# Fitting a minibinder to an ABC transporter ATPase

How can a small helical protein cover a greasy surface that is interrupted by arginines and exposed backbone? Burying hydrophobic side chains usually pays, but polar groups stripped of water need new partners. That is the problem posed by our target, the ATPase of a branched-chain amino acid ABC transporter. All structures and binding effects here are computed estimates that await experimental confirmation.

The target sequence: MNMTDALLKLEHLDTFYGPVQVHFDVNFEVGRGRIVSLLGGNASGKSTTMKLILGLMRPKRGIVRFDGDDVTALATPQRVRRGIAAVPEARRLFGDMSVRENLLMGAYTRGDRMAVAEDYARVLDLFPRVRERLTQRAGTLSGGEQQMLAMARALMARPKLICMDEPTMGLSPLYVDKVLELIDAINKQGVTVFMVEQNASLALEIAHYGYVLQTGRVVLEGPARALLDDERIRDAYLGGEVAA

The starting binder, 69 residues long: MTNIEKFLKEYGLTTDEDIVKFYEKSKDKYVNIFYGVEYENDENRDEKIGQLKFFLEIWQLKMDIEAKK

Predicted structure:
């Protein structure tokens, strides 16, 4: 058995929704301190992958390994306590609670008030739009502001790994750029990032490594720069983006 | 008596140890609500918000208790 530097490793996953299989022997890893993207289009299985990492679903076969430990049988709270935080597809903001209340929810597992206060100040410095709106109800924020709040909330856990489910979806071009810059900044602070994305060009600009999921199978992988230039990605995954 | 003090009395949380034990017992439910695992009862949204605000108060109290050490 190799001692690997992977923080997260998915090993031989077969996953089902009822009678329908959505993962077929899926294997990938997320190296410590890196940004890794899982790319996929419609019906690729990428959202199911997020659920498997969080423990919201169980694979029929295979292992989810986190920080060297097999966590496959662990419920979501135990995985969160080990250092997994997520920015879910629906953001899962509590819209009737204030921005401040939503932020503090991210730190719920923590016990050191001074360390939490220090991180709170640091997070607000990173997200000034969130800082400006602390007493506002979270549901009245714009979509871009809600995305920033969800990211800030995840950081309040002081996580080892942040998992992001299509973090740029539905955002204006300005907010897409801001979110990508924030993901890069978060990673440069030492946080490992896993994200699922449909737009390969956007994700691979900031990622270090990528996996392409197609119809429940990993069909390509590699350093992000190599994938950006790979003709197979343009032909097999993006389909007509190149005049072919 | 404040609203949090009334709730503490109602739940029988009279000592620092009681509050810490309640937090430890309850925190997994809170995480499950946060990540959507406990969606079966979403029809009572106002009750869920009240529960979350109460647990946030308990968490803050637990941190205050631990800061005294």
């Amino acid at each position: 058995m190799n001692m690997t530097d992977a923080l997260l490793k998915l090993e031989h996953l077969d996953t089902f929704y009822g009678p329908v299989q959505v993962h077929f022997d899926v294997n990938f890893e997320v190296g410590r301190g890196r940004i890794v993207s899982l790319l996929g289009g419609n019906a690729s299985g990428k959202s199911t992958t997020m659920k498997l990492i969080l423990g919201l679903m169980r694979p029929k076969r295979g292992i989810v390994r986190f920080d060297g430990d097999d966590v496959t049988a662990l419920a979501t709270p135990q995985r969160v306590r080990r250092g997994i935080a997520a920015v879910p597809e629906a953001r899962r903001l509590f819209g009737d609670m204030s921005v401040r209340e939503n932020l503090l929810m991210g730190a719920y597992t923590r016990g050191d008030r001074m360390a939490v206060a220090e991180d709170y100040a640091r997070v607000l410095d990173l997200f000034p739009r969130v800082r400006e709106r602390l007493t506002q109800r979270a549901g009245t924020l714009s979509g871009g502001e809600q995305q920033m709040l969800a990211m800030a909330r995840a950081l309040m856990a002081r996580p080892k790994l942040i998992c992001m489910d299509e973090p740029t979806m539905g955002l204006s071009p300005l907010y897409v750029d801001k979110v990508l810059e924030l993901i890069d900044a978060i990673n440069k602070q030492g946080v490992t990032v896993f994200m699922v994305e449909q737009n390969a060009s956007l994700a691979l600009e900031i990622a270090h490594y990528g996996y392409v999921l197609q119809t429940g199978r990993v069909v390509l992988e590699g350093p992000a720069r190599a994938l950006l230039d790979d003709e197979r990605i343009r032909d097999a995954y993006l389909g007509g983006e190149v005049a072919a | 008596m404040t609203n949090i003090e009334k709730f503490l009395k109602e739940y029988g949380l009279t000592t620092d140890e009681d509050i810490v034990k309640f937090y430890e017992k309850s925190k997994d439910k809170y995480v499950n609500i946060f990540y959507g695992v406990e969606y079966e009862n979403d029809e009572n949204r106002d009750e869920k918000i009240g529960q979350l605000k109460f647990f946030l108060e308990i968490w803050q109290l637990k941190m205050d208790i631990e800061a005294k050490k």

The binder meets the target through its second and third helices. Every replacement is in the binder, and each round builds on, and is compared with, the best design so far.

## The surface around target Tyr108

Does Lys27Glu, in helix 2, increase predicted binding, decrease it or leave it unchanged? It increases it, and we keep the replacement. Lysine only grazes target Tyr108, whereas glutamate rests against Tyr108 and Thr109 and forms a salt bridge with target Arg81. Binder Ser26 and Tyr30 also gain hydrogen bonds, so the benefit may come from how the helix settles rather than from the charge itself.

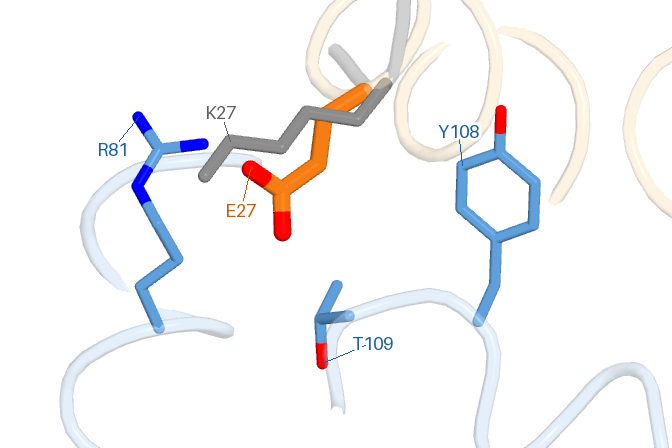
Lys27Glu, with the old side chain gray, the new one orange, and target Arg81, Tyr108 and Thr109 blue. Dashes in these pictures mark polar contacts in a single prediction; the discussion ignores those that don't recur across predictions.

Can Glu27Met + Ile33Val + Lys53Val be regarded as beneficial? No, the set is predicted to be strongly detrimental and is dropped. Methionine keeps the packing but cannot form the salt bridge to target Arg81. In helix 3, the shorter Val53 loses target Met97, while position 33 has no lasting contact either way. We cannot divide the blame.

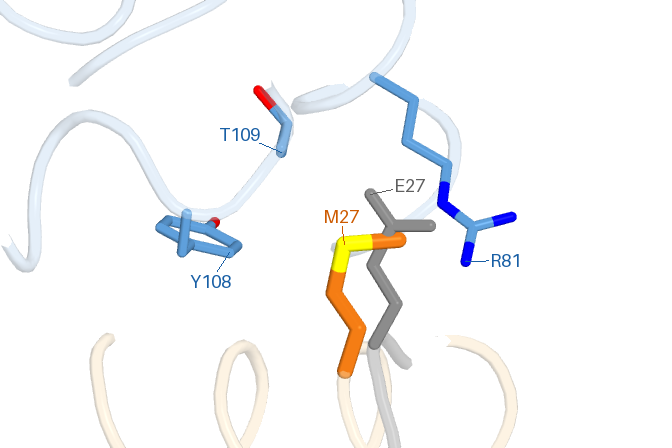
Glu27Met beside target Arg81, Tyr108 and Thr109.

How does Tyr23His + Glu38Met + Trp59Tyr compare with the best design so far? It wins on predicted affinity, and all three carry forward. His23 preserves a hydrogen bond to the backbone of target Tyr108. Tyr59, in helix 3, bonds to the target backbone at Ala107 and Arg110, where tryptophan uses Tyr108 and Arg110.

Unlike the unengaged glutamate, Met38 lies against target Pro88 and Arg92, and its backbone bonds to that arginine. This added coverage may help offset the salt bridge lost between binder Asp64 and target Arg113.

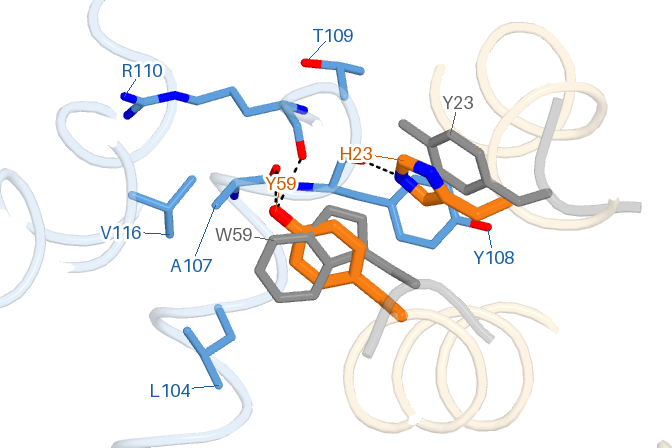
Trp59Tyr and Tyr23His near target Ala107, Tyr108 and Arg110.

## The central patch and the Arg113 edge of the target

Could Glu27Lys + Phe34Tyr + Tyr39Phe give a tighter hold? Yes, the modelled hold is tighter, and we adopt the set. Tyr34 keeps the ring against target Phe94 and Met105 and adds a hydrogen bond to Arg153. Phe39 trades target Lys51 for Met50 and Ala86 while staying on Leu54, Leu56 and Pro88, a hydrophobic patch that plausibly suits a ring with no hydroxyl.

Lys27 bonds to the backbone of target Thr109, replacing a glutamate that has already lost its salt bridge. No single replacement can claim the gain.

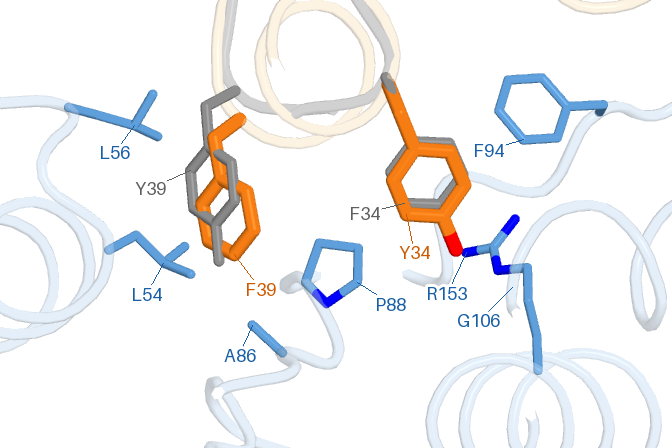
Tyr39Phe and Phe34Tyr among target Leu54, Leu56, Pro88, Phe94 and Arg153.

True or false: Ala67Leu, near the end of helix 3, favors binding? False; it is predicted to disfavor binding, so alanine stays. Both side chains touch target Arg113, and the contacts leave the loss unexplained.

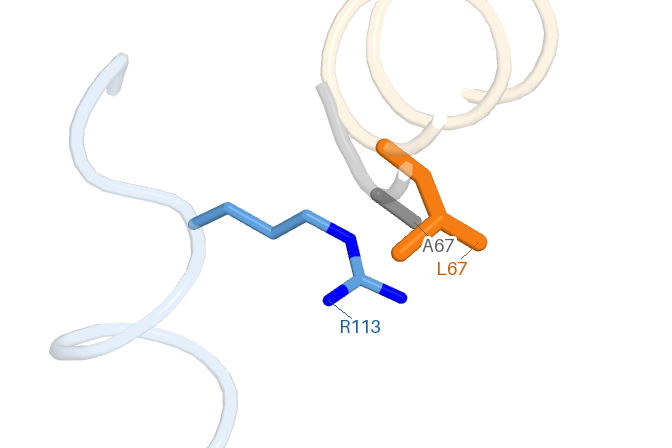
Ala67Leu beside target Arg113.

Does Tyr34Leu raise, lower or preserve binding? Predicted binding is about unchanged, and we retain tyrosine. Leucine still meets target Phe94 but gives up Met105 and the hydrogen bond to Arg153. That bond therefore looks dispensable, and hydrophobic contact with Phe94 may suffice.

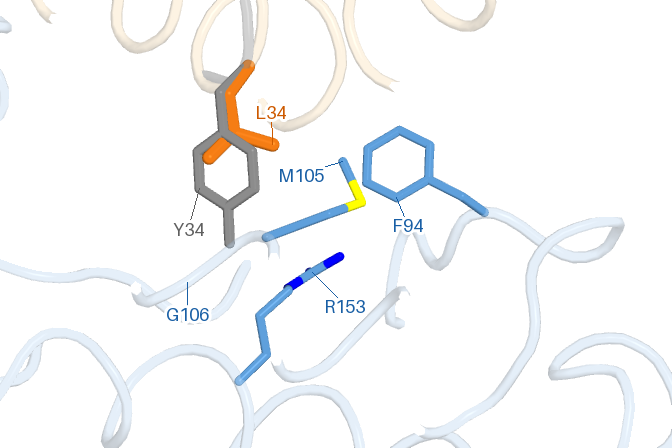
Tyr34Leu with target Phe94, Met105 and Arg153.

Is Tyr34Arg + Glu40Trp + Glu66Asp beneficial? No, it is computed to be very harmful, and we discard it. Beforehand, Tyr34 sits against target Phe94 and Arg153, loop residue Glu40 skims the surface, and Glu66 touches target Arg113. Afterward, the binder cannot be placed reliably. An arginine facing target Arg153 might be repelled, but that is conjecture.

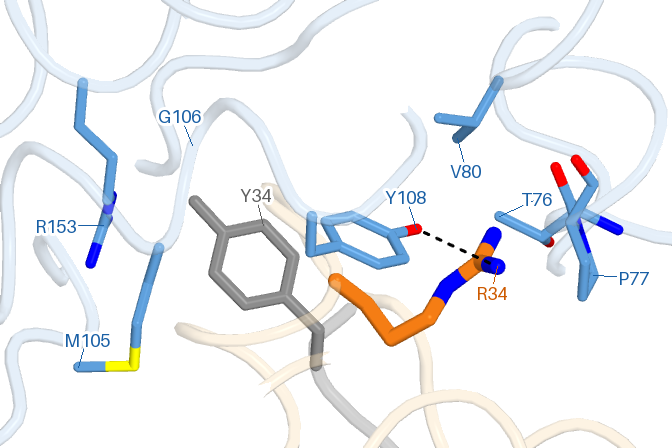
Tyr34Arg with target Val80, Met105, Tyr108 and Arg153.

## Helix 2 and its neighbors

Where does Asp28Arg + Tyr30Thr + Phe39Ile stand against the best design so far? Its predicted affinity falls short, so it is set aside. Arg28 forfeits the salt bridge to target Arg81, as a reversed charge would. Thr30 no longer reaches target Met105, and Ile39 loses target Met50 and Ala86 while picking up Lys51. Any of these could contribute.

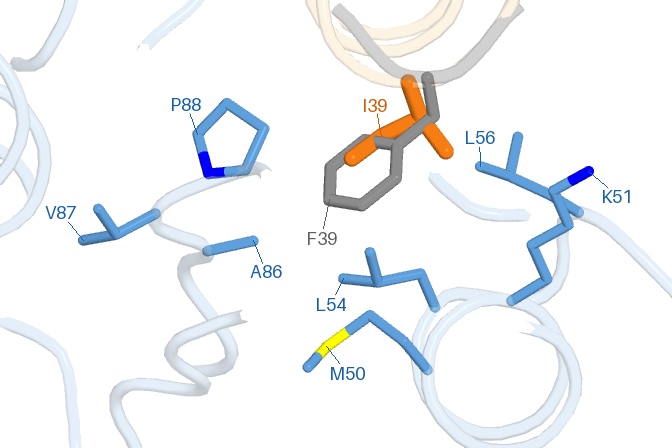
Phe39Ile among target Met50, Lys51, Leu54, Leu56, Ala86 and Pro88.

Might Tyr30Phe + Leu52Phe + Lys53Arg tighten the grip? No, the modelled grip stays similar, and none is kept. Phe30 lacks tyrosine's hydrogen bond to the backbone of target Met105. Phe52 adds target Met97, and Arg53 gains a salt bridge to target Glu101 and a bond to the Asp96 backbone. New contacts evidently do not guarantee a net gain.

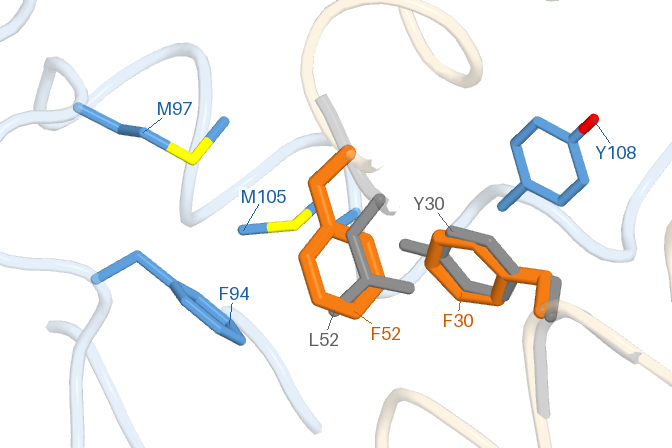
Leu52Phe and Tyr30Phe near target Phe94, Met97, Met105 and Tyr108.

Is it true that Lys27Leu favors binding? No, predicted binding is essentially unaffected, and lysine remains. Leucine gives up the hydrogen bond to target Thr109 and lies against both Tyr108 and Thr109. In this setting, position 27 seems not to need a charge.

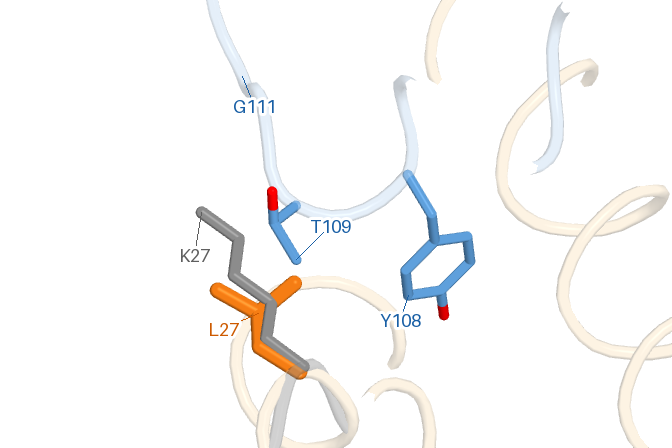
Lys27Leu beside target Tyr108, Thr109 and Gly111.

Is binding increased, decreased or unchanged by His23Met + Tyr35Gln + Gln60Glu? The prediction is a large decrease, and the set is rejected. Tyr35 nestles among target Leu54, Thr76, Val80 and Ala86 and bonds to the Ala86 backbone; glutamine retains only Thr76. Met23 lets go of target Tyr108. These losses probably outweigh the new salt bridge from Glu60 to target Arg100.

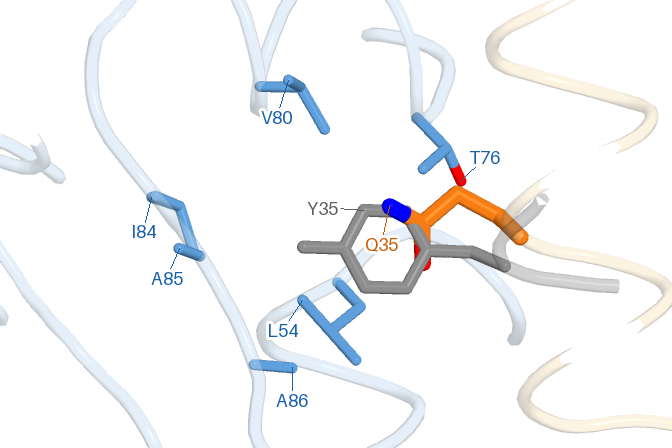
Tyr35Gln among target Leu54, Thr76, Val80 and Ala86.

Does Asp28Ala + Tyr34Met + Met38Leu help engage the target? No, it is predicted to be detrimental, so we leave it behind. Ala28 loses the salt bridge to target Arg81, and Met34 loses target Arg153, although Leu38 adds target Phe94. Since position 34 tolerates leucine, the missing salt bridge is a reasonable but unproven suspect.

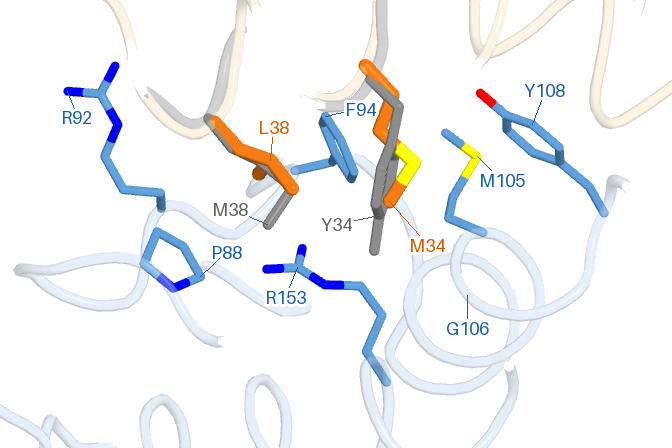
Met38Leu and Tyr34Met near target Pro88, Arg92, Phe94 and Arg153.

How does Tyr30Glu measure up? It closely matches the best design so far in predicted affinity, and tyrosine stays. Glutamate still lies against target Met105 and Tyr108 but makes no bond to the Met105 backbone, which suggests that this bond contributes little.

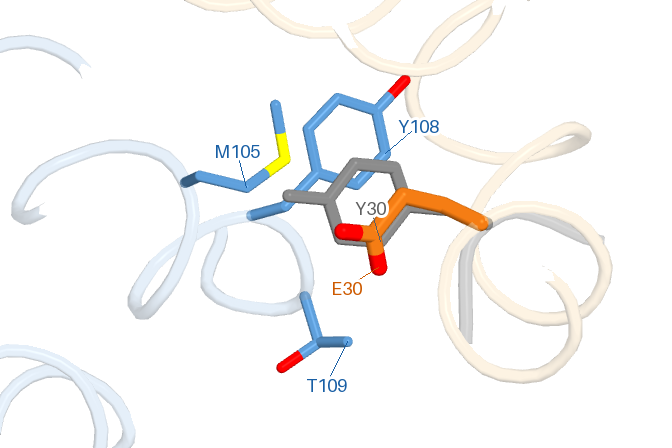
Tyr30Glu beside target Met105, Tyr108 and Thr109.

Could His23Tyr + Tyr30Leu + Ile49Tyr strengthen the hold? No, the computed hold is much looser, and we drop the set. Tyr23 keeps histidine's contacts, Leu30 loses the bond to target Met105, and Tyr49 stays on target Phe94 while adding bonds to the Asp96 and Met97 backbone. Binder Lys27, Tyr35 and Glu66 lose contacts too, hinting at a shifted fit, but the size of the drop is not well explained.

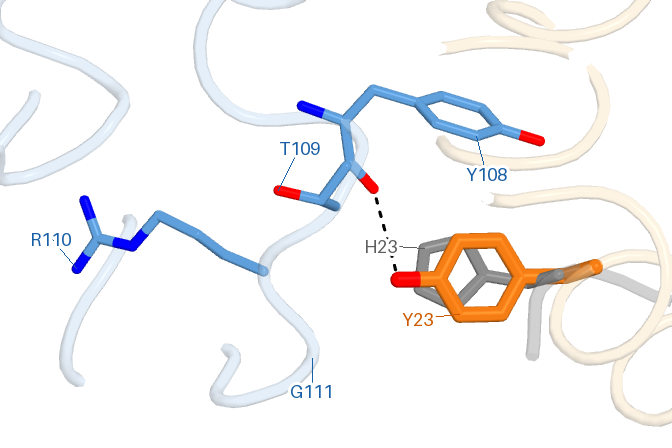
His23Tyr near target Tyr108, Thr109 and Arg110.

## The target's hydrophobic patches

True or false: Val31Tyr + Tyr35Leu + Met38Phe favors binding? False; it is expected to disfavor binding strongly and is not kept. Tyr31 leaves target Thr76 and extends to Tyr108 and Thr109, while Phe38 keeps methionine's partners. Leu35, like glutamine earlier, touches only target Thr76. Hydrophobicity alone may be no substitute for tyrosine's reach and hydroxyl.

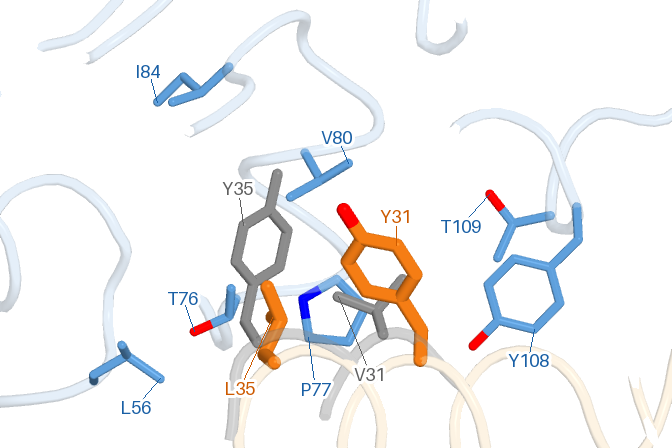
Val31Tyr and Tyr35Leu around target Thr76, Pro77, Val80 and Tyr108.

Which way, if any, does Glu40Val + Leu52Phe + Phe55Val move binding? Predicted binding decreases, so the design stays as it is. Val40 settles on target Leu56, which glutamate only brushes. Phe52 still meets target Phe94 and Met105, and Val55 still meets target Tyr108. Valine may cover that ring less well than phenylalanine, though the contacts show no clear cause.

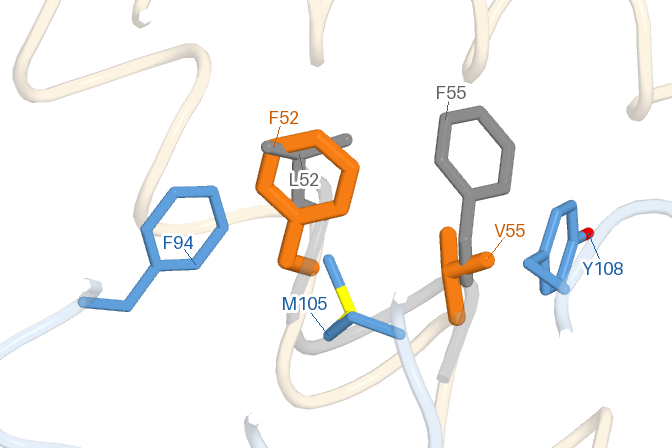
Leu52Phe and Phe55Val against target Phe94, Met105 and Tyr108.

Can we count Val31Ala + Phe39Ala + Glu40Lys as beneficial? No, it weakens predicted binding and is discarded. Ala31 loses target Thr76 and Val80, Ala39 largely vacates its hydrophobic patch, and binder Tyr35 loses its bond to target Ala86. Lys40 touches target Arg92, and binder Asp42 forms a salt bridge there, apparently without compensating for the lost packing.

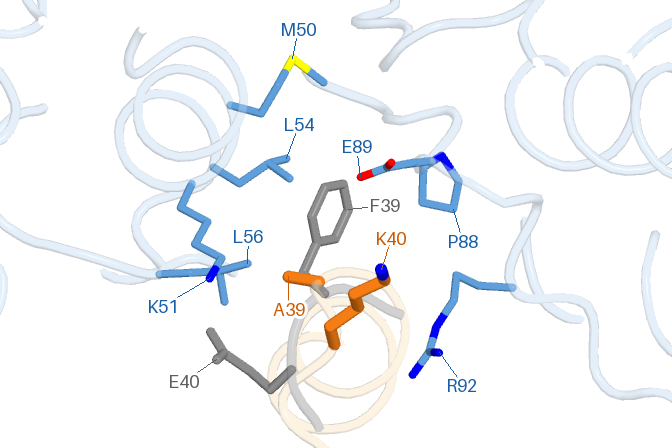
Phe39Ala and Glu40Lys near target Met50, Leu54, Leu56, Pro88 and Arg92.

## The whole interface

The best design overall comes from the fourth round and is predicted to bind far better than the start. It carries Tyr23His + Phe34Tyr + Glu38Met + Tyr39Phe + Trp59Tyr, with position 27 back at lysine, and its interface is modelled with confidence.

Its sequence: MTNIEKFLKEYGLTTDEDIVKFHEKSKDKYVNIYYGVMFENDENRDEKIGQLKFFLEIYQLKMDIEAKK

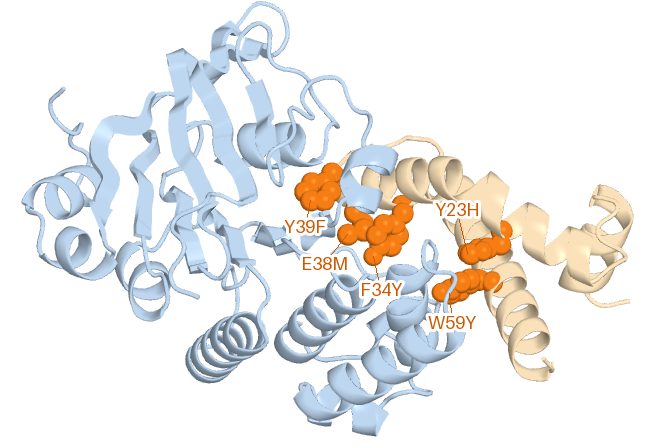
The final complex, with the target pale blue, the binder pale orange and side chains that differ from the start as orange spheres.

What, then, does this target want? The predictions favor a hydrophobic face on helix 2: Val31 on target Pro77 and Val80, Tyr35 reaching the target backbone at Ala86, Met38 across target Pro88, and Phe39 on target Leu54 and Leu56. Around it, they favor an acidic residue at 28 facing target Arg81, and polar rings at 23 and 59 that bond to the target backbone from Ala107 to Arg110. These preferences are inferred from combined replacements.

Single replacements suggest room for leucine at binder position 27 or 34, or glutamate at 30, but argue against leucine at 67. The predictions also disfavor combinations that replace Tyr35, shrink Phe39 or Phe55, remove the negative charge at 28, or put arginine at 34. They tend to favor preserving the hydrophobic face over trading it for salt bridges at the rim.